The target was a histidine phosphotransferase from Chlorobiales: MRIAQDMKKITVHVDAELQDIVPLFLENRRADVAKLTHAVQNGMLTEVYSIAHNLAGTGAGYGFEEISLIGRAMCDALKMNYLDALPPLISRLQTYLDAVEVVYRPSE

The starting binder was a nanobody: EVQLVESGGGLVQPGGSLRLSCAASGGTFSSSAMGWFRQAPGKEREFVAAIFIKVRLTAYADSVKGRFTISADNSKNTAYLQMNSLKPEDTAVYYCAKGDFGTPIDWGQGTLVTVSS

The site was a largely helical face, where the target's L69, M80, Y82, P88 and L89 offered hydrophobic surface among the charged D76, K79 and R92. The binder met it with CDR2, CDR3 and some CDR1 and framework residues. Numbering runs sequentially along each chain, not by an antibody scheme.

All structures and binding changes were computer predictions, not laboratory measurements. Each round made swaps in the binder and compared the result with the incumbent, the best design so far.

## Round 1: L57→W

The predicted interaction between the target and the L57→W variant suffered. In CDR2, leucine had rested on the target's P88 and L89. Tryptophan gave no reliable pose, perhaps because its double ring was too bulky there.

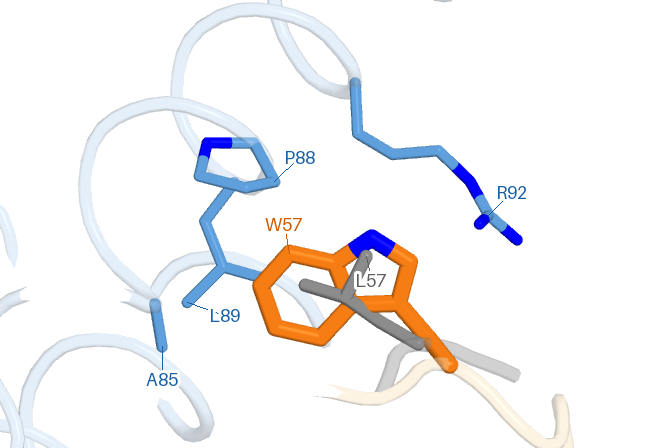
L57→W, laid onto the earlier pose near the target's P88, L89 and R92, with the old side chain gray, the new orange and target residues blue. Dashes in these pictures mark polar contacts in a single prediction; only those that persist from model to model count as bonds in the text.

## Round 2: L57→I and G99→S

Computed for L57→I with G99→S: tighter binding. Isoleucine kept the target's P88 and L89 and also reached R92. In CDR3, glycine had only grazed the target's D76 and M80, whereas serine packed against both and hydrogen-bonded to D76 and K79. Either swap could have contributed, and both entered the incumbent.

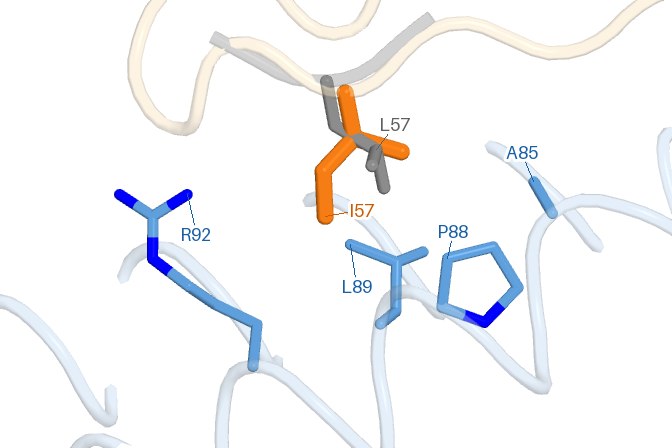
L57→I beside the target's P88, L89 and R92.

## Round 3: A97→M

With A97→M swapped in, the nanobody ended up a weaker predicted binder. At the base of CDR3, methionine pressed on the target's M80, which alanine had only brushed. However, the binder's S99 lost M80 and its F52 lost the target's D76, so the longer chain may have disturbed its neighbors.

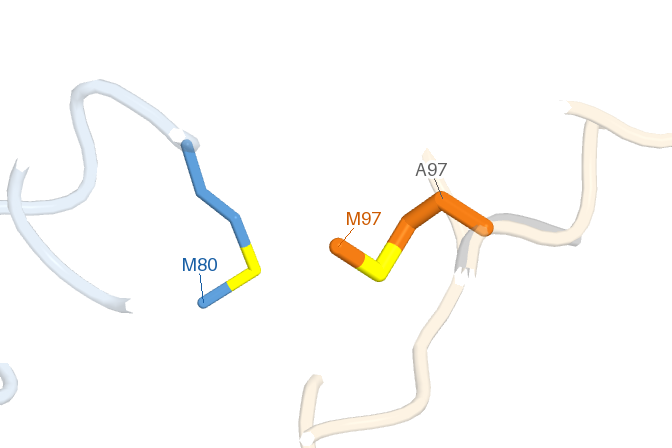
A97→M beside the target's M80.

## Round 4: M34→L and I57→L

The predicted verdict on M34→L with I57→L was neutral, and the incumbent stayed. Position 34 in CDR1 traded a faint touch on the target's Y82 for one on M80. Leucine at 57 lost the target's R92, which instead hydrogen-bonded to the backbone of binder R56. This hinted that serine had driven round 2's gain, though M34→L clouded the comparison.

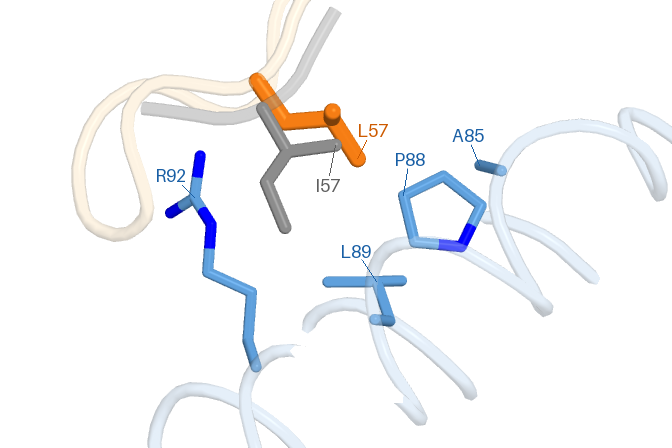
I57→L beside the target's P88, L89 and R92.

## Round 5: G35→L

G35→L appeared severely detrimental to predicted binding. This CDR1 glycine lay just within reach of the target's M80 and Y82, and leucine yielded no dependable pose. Having no side chain, glycine probably left room that those residues needed.

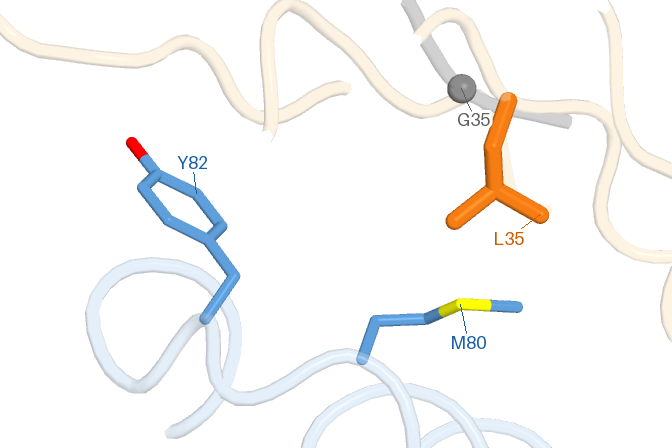
G35→L beside the target's M80 and Y82.

## Round 6: A97→L and S99→K

Modelled binding under A97→L and S99→K was badly impaired, with no trustworthy pose. Both swaps enlarged small residues near the target's M80. Lysine also replaced a hydrogen-bonding serine with a positive charge near the target's K79. Crowding or repulsion was plausible, but neither swap could be singled out.

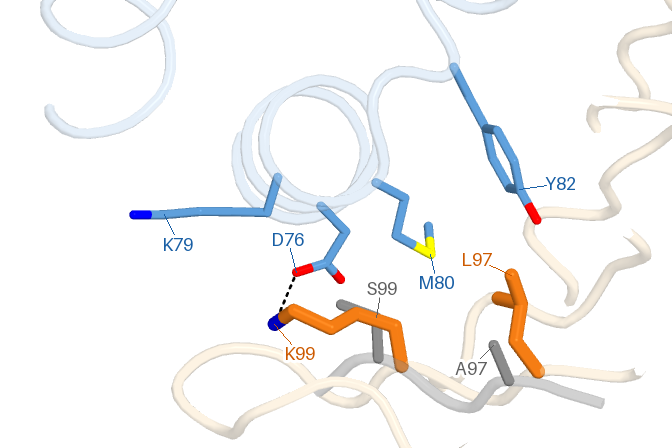
A97→L and S99→K near the target's D76, K79, M80 and Y82.

## Round 7: F101→W and T103→K

The predicted interaction was essentially unaffected by F101→W with T103→K, and neither CDR3 swap was kept. Tryptophan covered the same target residues as phenylalanine: H53, A56, R72 and C75. Position 103 held the target's K79 through a backbone hydrogen bond, which lysine could supply as well as threonine.

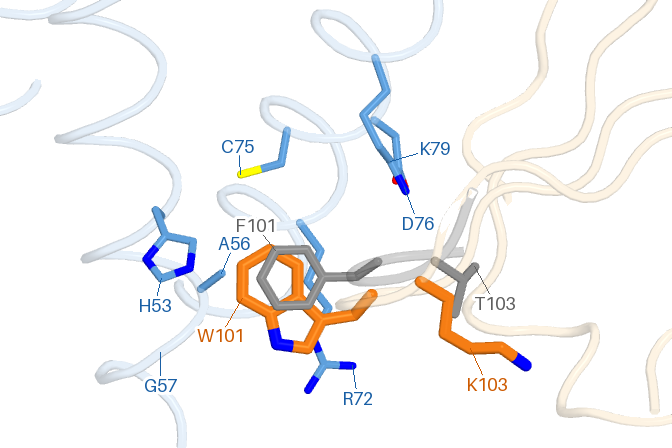
F101→W and T103→K near the target's H53, R72, C75 and K79.

## Round 8: F52→W

Computed for F52→W: weaker binding. This CDR2 phenylalanine had lain against the target's A73, D76, A77, Y82 and A85. Tryptophan made hydrogen bonds to D76 and the A73 backbone but stopped packing on D76 and Y82. The new bonds apparently did not repay the poorer fit.

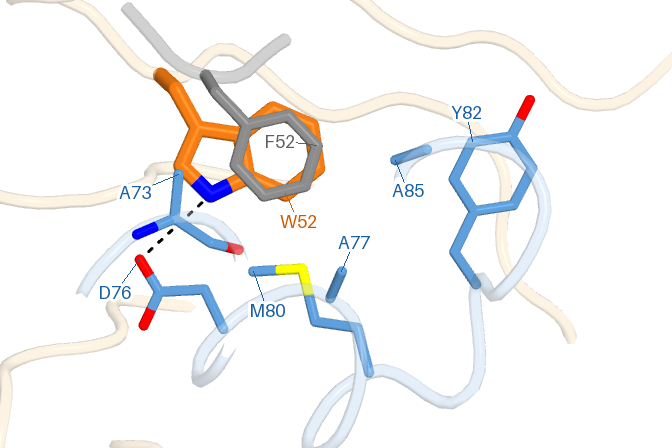
F52→W among the target's A73, D76, A77 and Y82.

## Round 9: V55→Y

Swapping in V55→Y produced a far stronger predicted binder and a new incumbent. In CDR2, valine had touched the target's L69 and I70, with a backbone hydrogen bond to R92. Tyrosine lay across the target's L69, R72, A73 and D76, and hydrogen-bonded to D76.

The pose shifted too. Binder A33 moved from the target's D76 to Y82, and framework residues F37 and F47 gained the target's D84. A ring with a polar tip seemed well suited to this partly hydrophobic, partly charged patch.

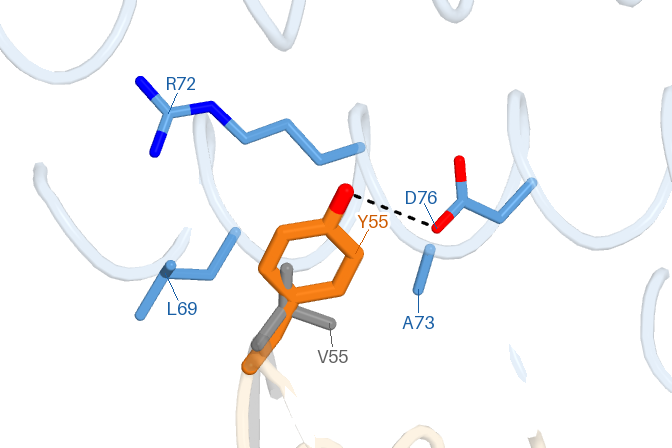
V55→Y beside the target's L69, R72, A73 and D76, with the old binder laid onto the new pose.

## Round 10: S99→L and F101→Y

For S99→L with F101→Y, the computed verdict was a heavy loss. In the shifted pose, serine had sat against the target's M80 and Y82, and phenylalanine against K79. The variant could not be placed with confidence. Leucine may have been too large, but the pairing left the cause open.

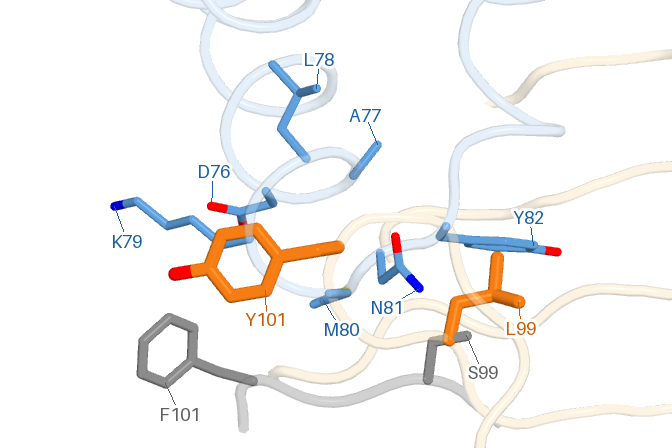
S99→L and F101→Y near the target's K79, M80 and Y82, laid onto the earlier pose.

## Round 11: Y55→F

Y55→F appeared highly detrimental to modelled binding. Removing the hydroxyl removed the hydrogen bond to the target's D76. The pose shifted, the ring settled toward the target's I70, L89 and R92, and binder F37 and F47 lost the target's D84. The hydroxyl therefore seemed to anchor the arrangement reached in round 9.

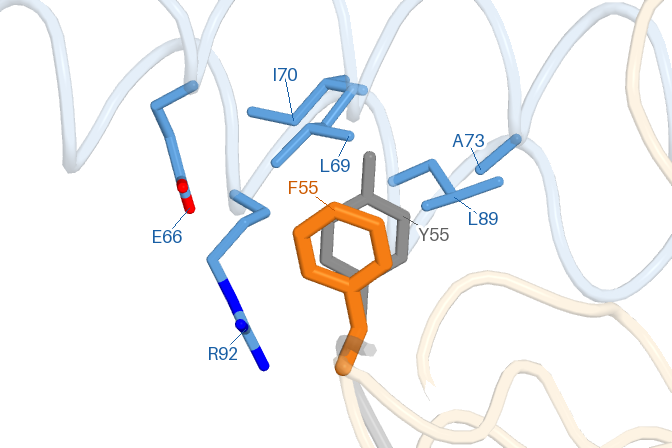
Y55→F near the target's L69, I70, L89 and R92, with the old binder laid onto the new pose.

## Round 12: I57→V

Predicted binding under I57→V was sharply impaired. Isoleucine had by now been packing on the target's L69, A73 and R92. Valine, one carbon smaller, met A85 and P88 instead, and binder Y55 lost the target's L69. The extra reach probably supported the packing around the tyrosine.

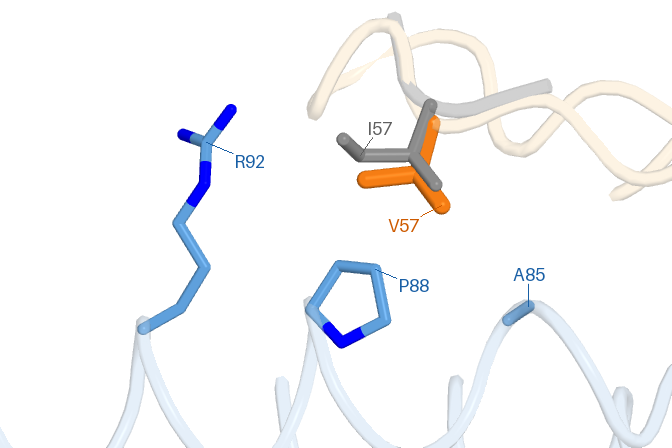
I57→V near the target's A85, P88 and R92, with the old binder laid onto the new pose.

## Round 13: I105→P

The modelled interaction benefited from I105→P, which joined the incumbent. In CDR3, isoleucine had only skimmed the target's Y82, and proline made no lasting contact. Binder A33 gained the target's M80, while binder F47 lost the target's A85. These contacts did not clearly explain the gain, though proline may have stiffened the loop.

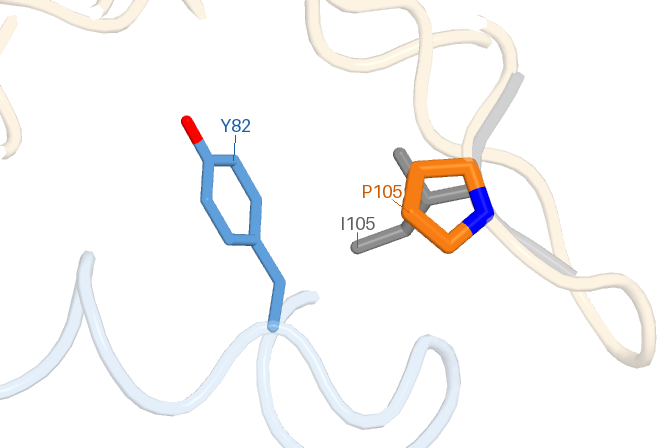
I105→P near the target's Y82.

## Round 14: K54→R and F101→Y

Computed for K54→R with F101→Y: weaker binding. In CDR2, lysine had formed a salt bridge with the target's D76, but arginine paired with E66. Position 101 gave up packing on the target's D76, K79 and M80 for A56, R72 and C75, with hydrogen bonds to H53 and, through backbone, D76. The pose shifted, and the framework lost the target's D84.

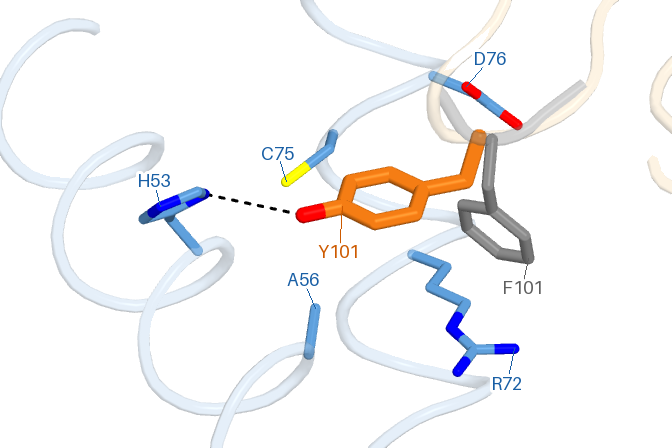
F101→Y near the target's H53, R72, C75 and D76, with the old binder laid onto the new pose.

## Round 15: K54→R

With K54→R alone, the nanobody ended up a much weaker predicted binder. The salt bridge again moved from the target's D76 to E66, and binder F101 lost the target's D76 and M80. Keeping the charge was evidently not enough, and F101→Y had perhaps softened the damage in round 14.

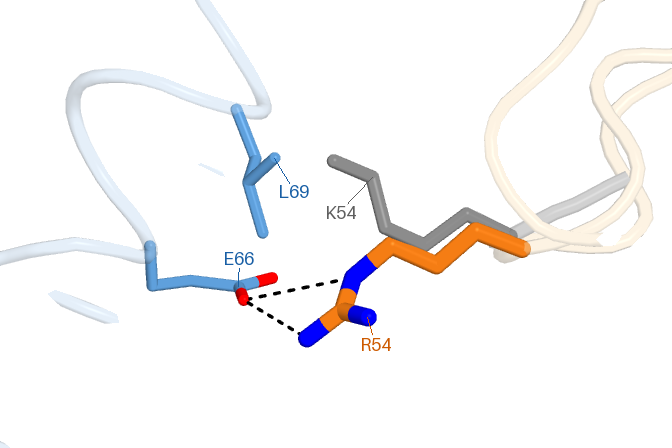
K54→R near the target's E66 and L69, with the old binder laid onto the new pose.

## Round 16: I53→V and S99→A

The predicted verdict on I53→V with S99→A was a large loss. Neither residue at CDR2 position 53 held a steady target contact, and alanine packed on the target's M80 and Y82 as serine had. The contacts offered no explanation, and the two swaps could not be separated.

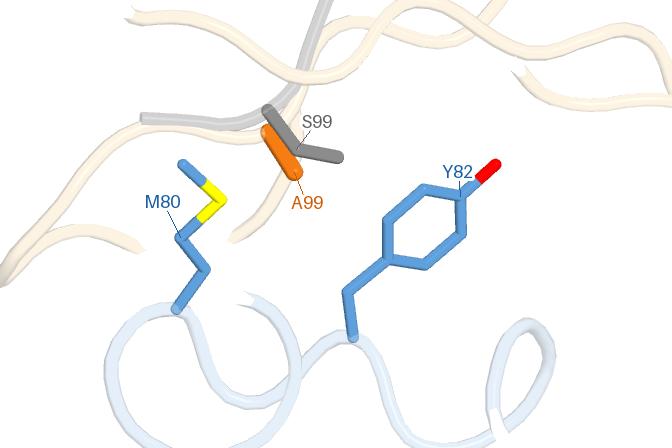
S99→A beside the target's M80 and Y82.

## What the predictions favored

The best design came from round 13 and carried V55→Y, L57→I, G99→S and I105→P. Its interface was modelled with confidence, and its predicted binding was far better than at the start.

Its sequence was: EVQLVESGGGLVQPGGSLRLSCAASGGTFSSSAMGWFRQAPGKEREFVAAIFIKYRITAYADSVKGRFTISADNSKNTAYLQMNSLKPEDTAVYYCAKSDFGTPPDWGQGTLVTVSS

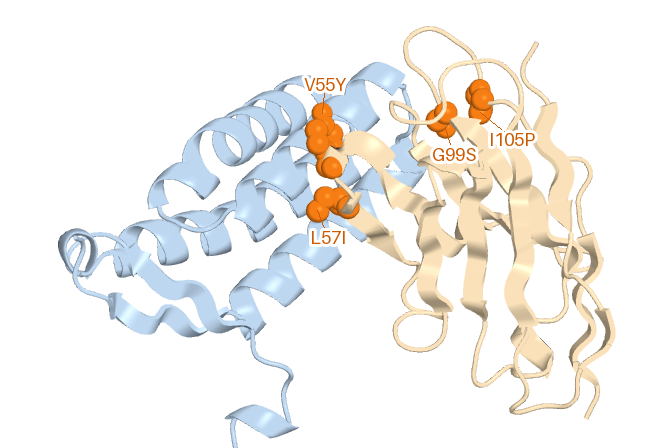
The whole final complex, with the target pale blue, the binder pale orange and the changed side chains as orange spheres.

The predictions favored a binder whose CDR2 converged on the target's D76, with tyrosine at 55 for a hydrogen bond, lysine at 54 for a salt bridge and phenylalanine at 52 for packing. Isoleucine at 57 suited the target's L69, A73 and R92 alongside.

Around the target's M80 and Y82, they favored small binder residues (A33, G35, A97 and S99), flanked by aromatic F37, F47 and F101. Proline was preferred at 105 despite making no steady contact.

The things to avoid were added bulk near the target's M80 and Y82, tryptophan at binder positions 52 or 57, and three seemingly mild swaps: K54→R, Y55→F and I57→V.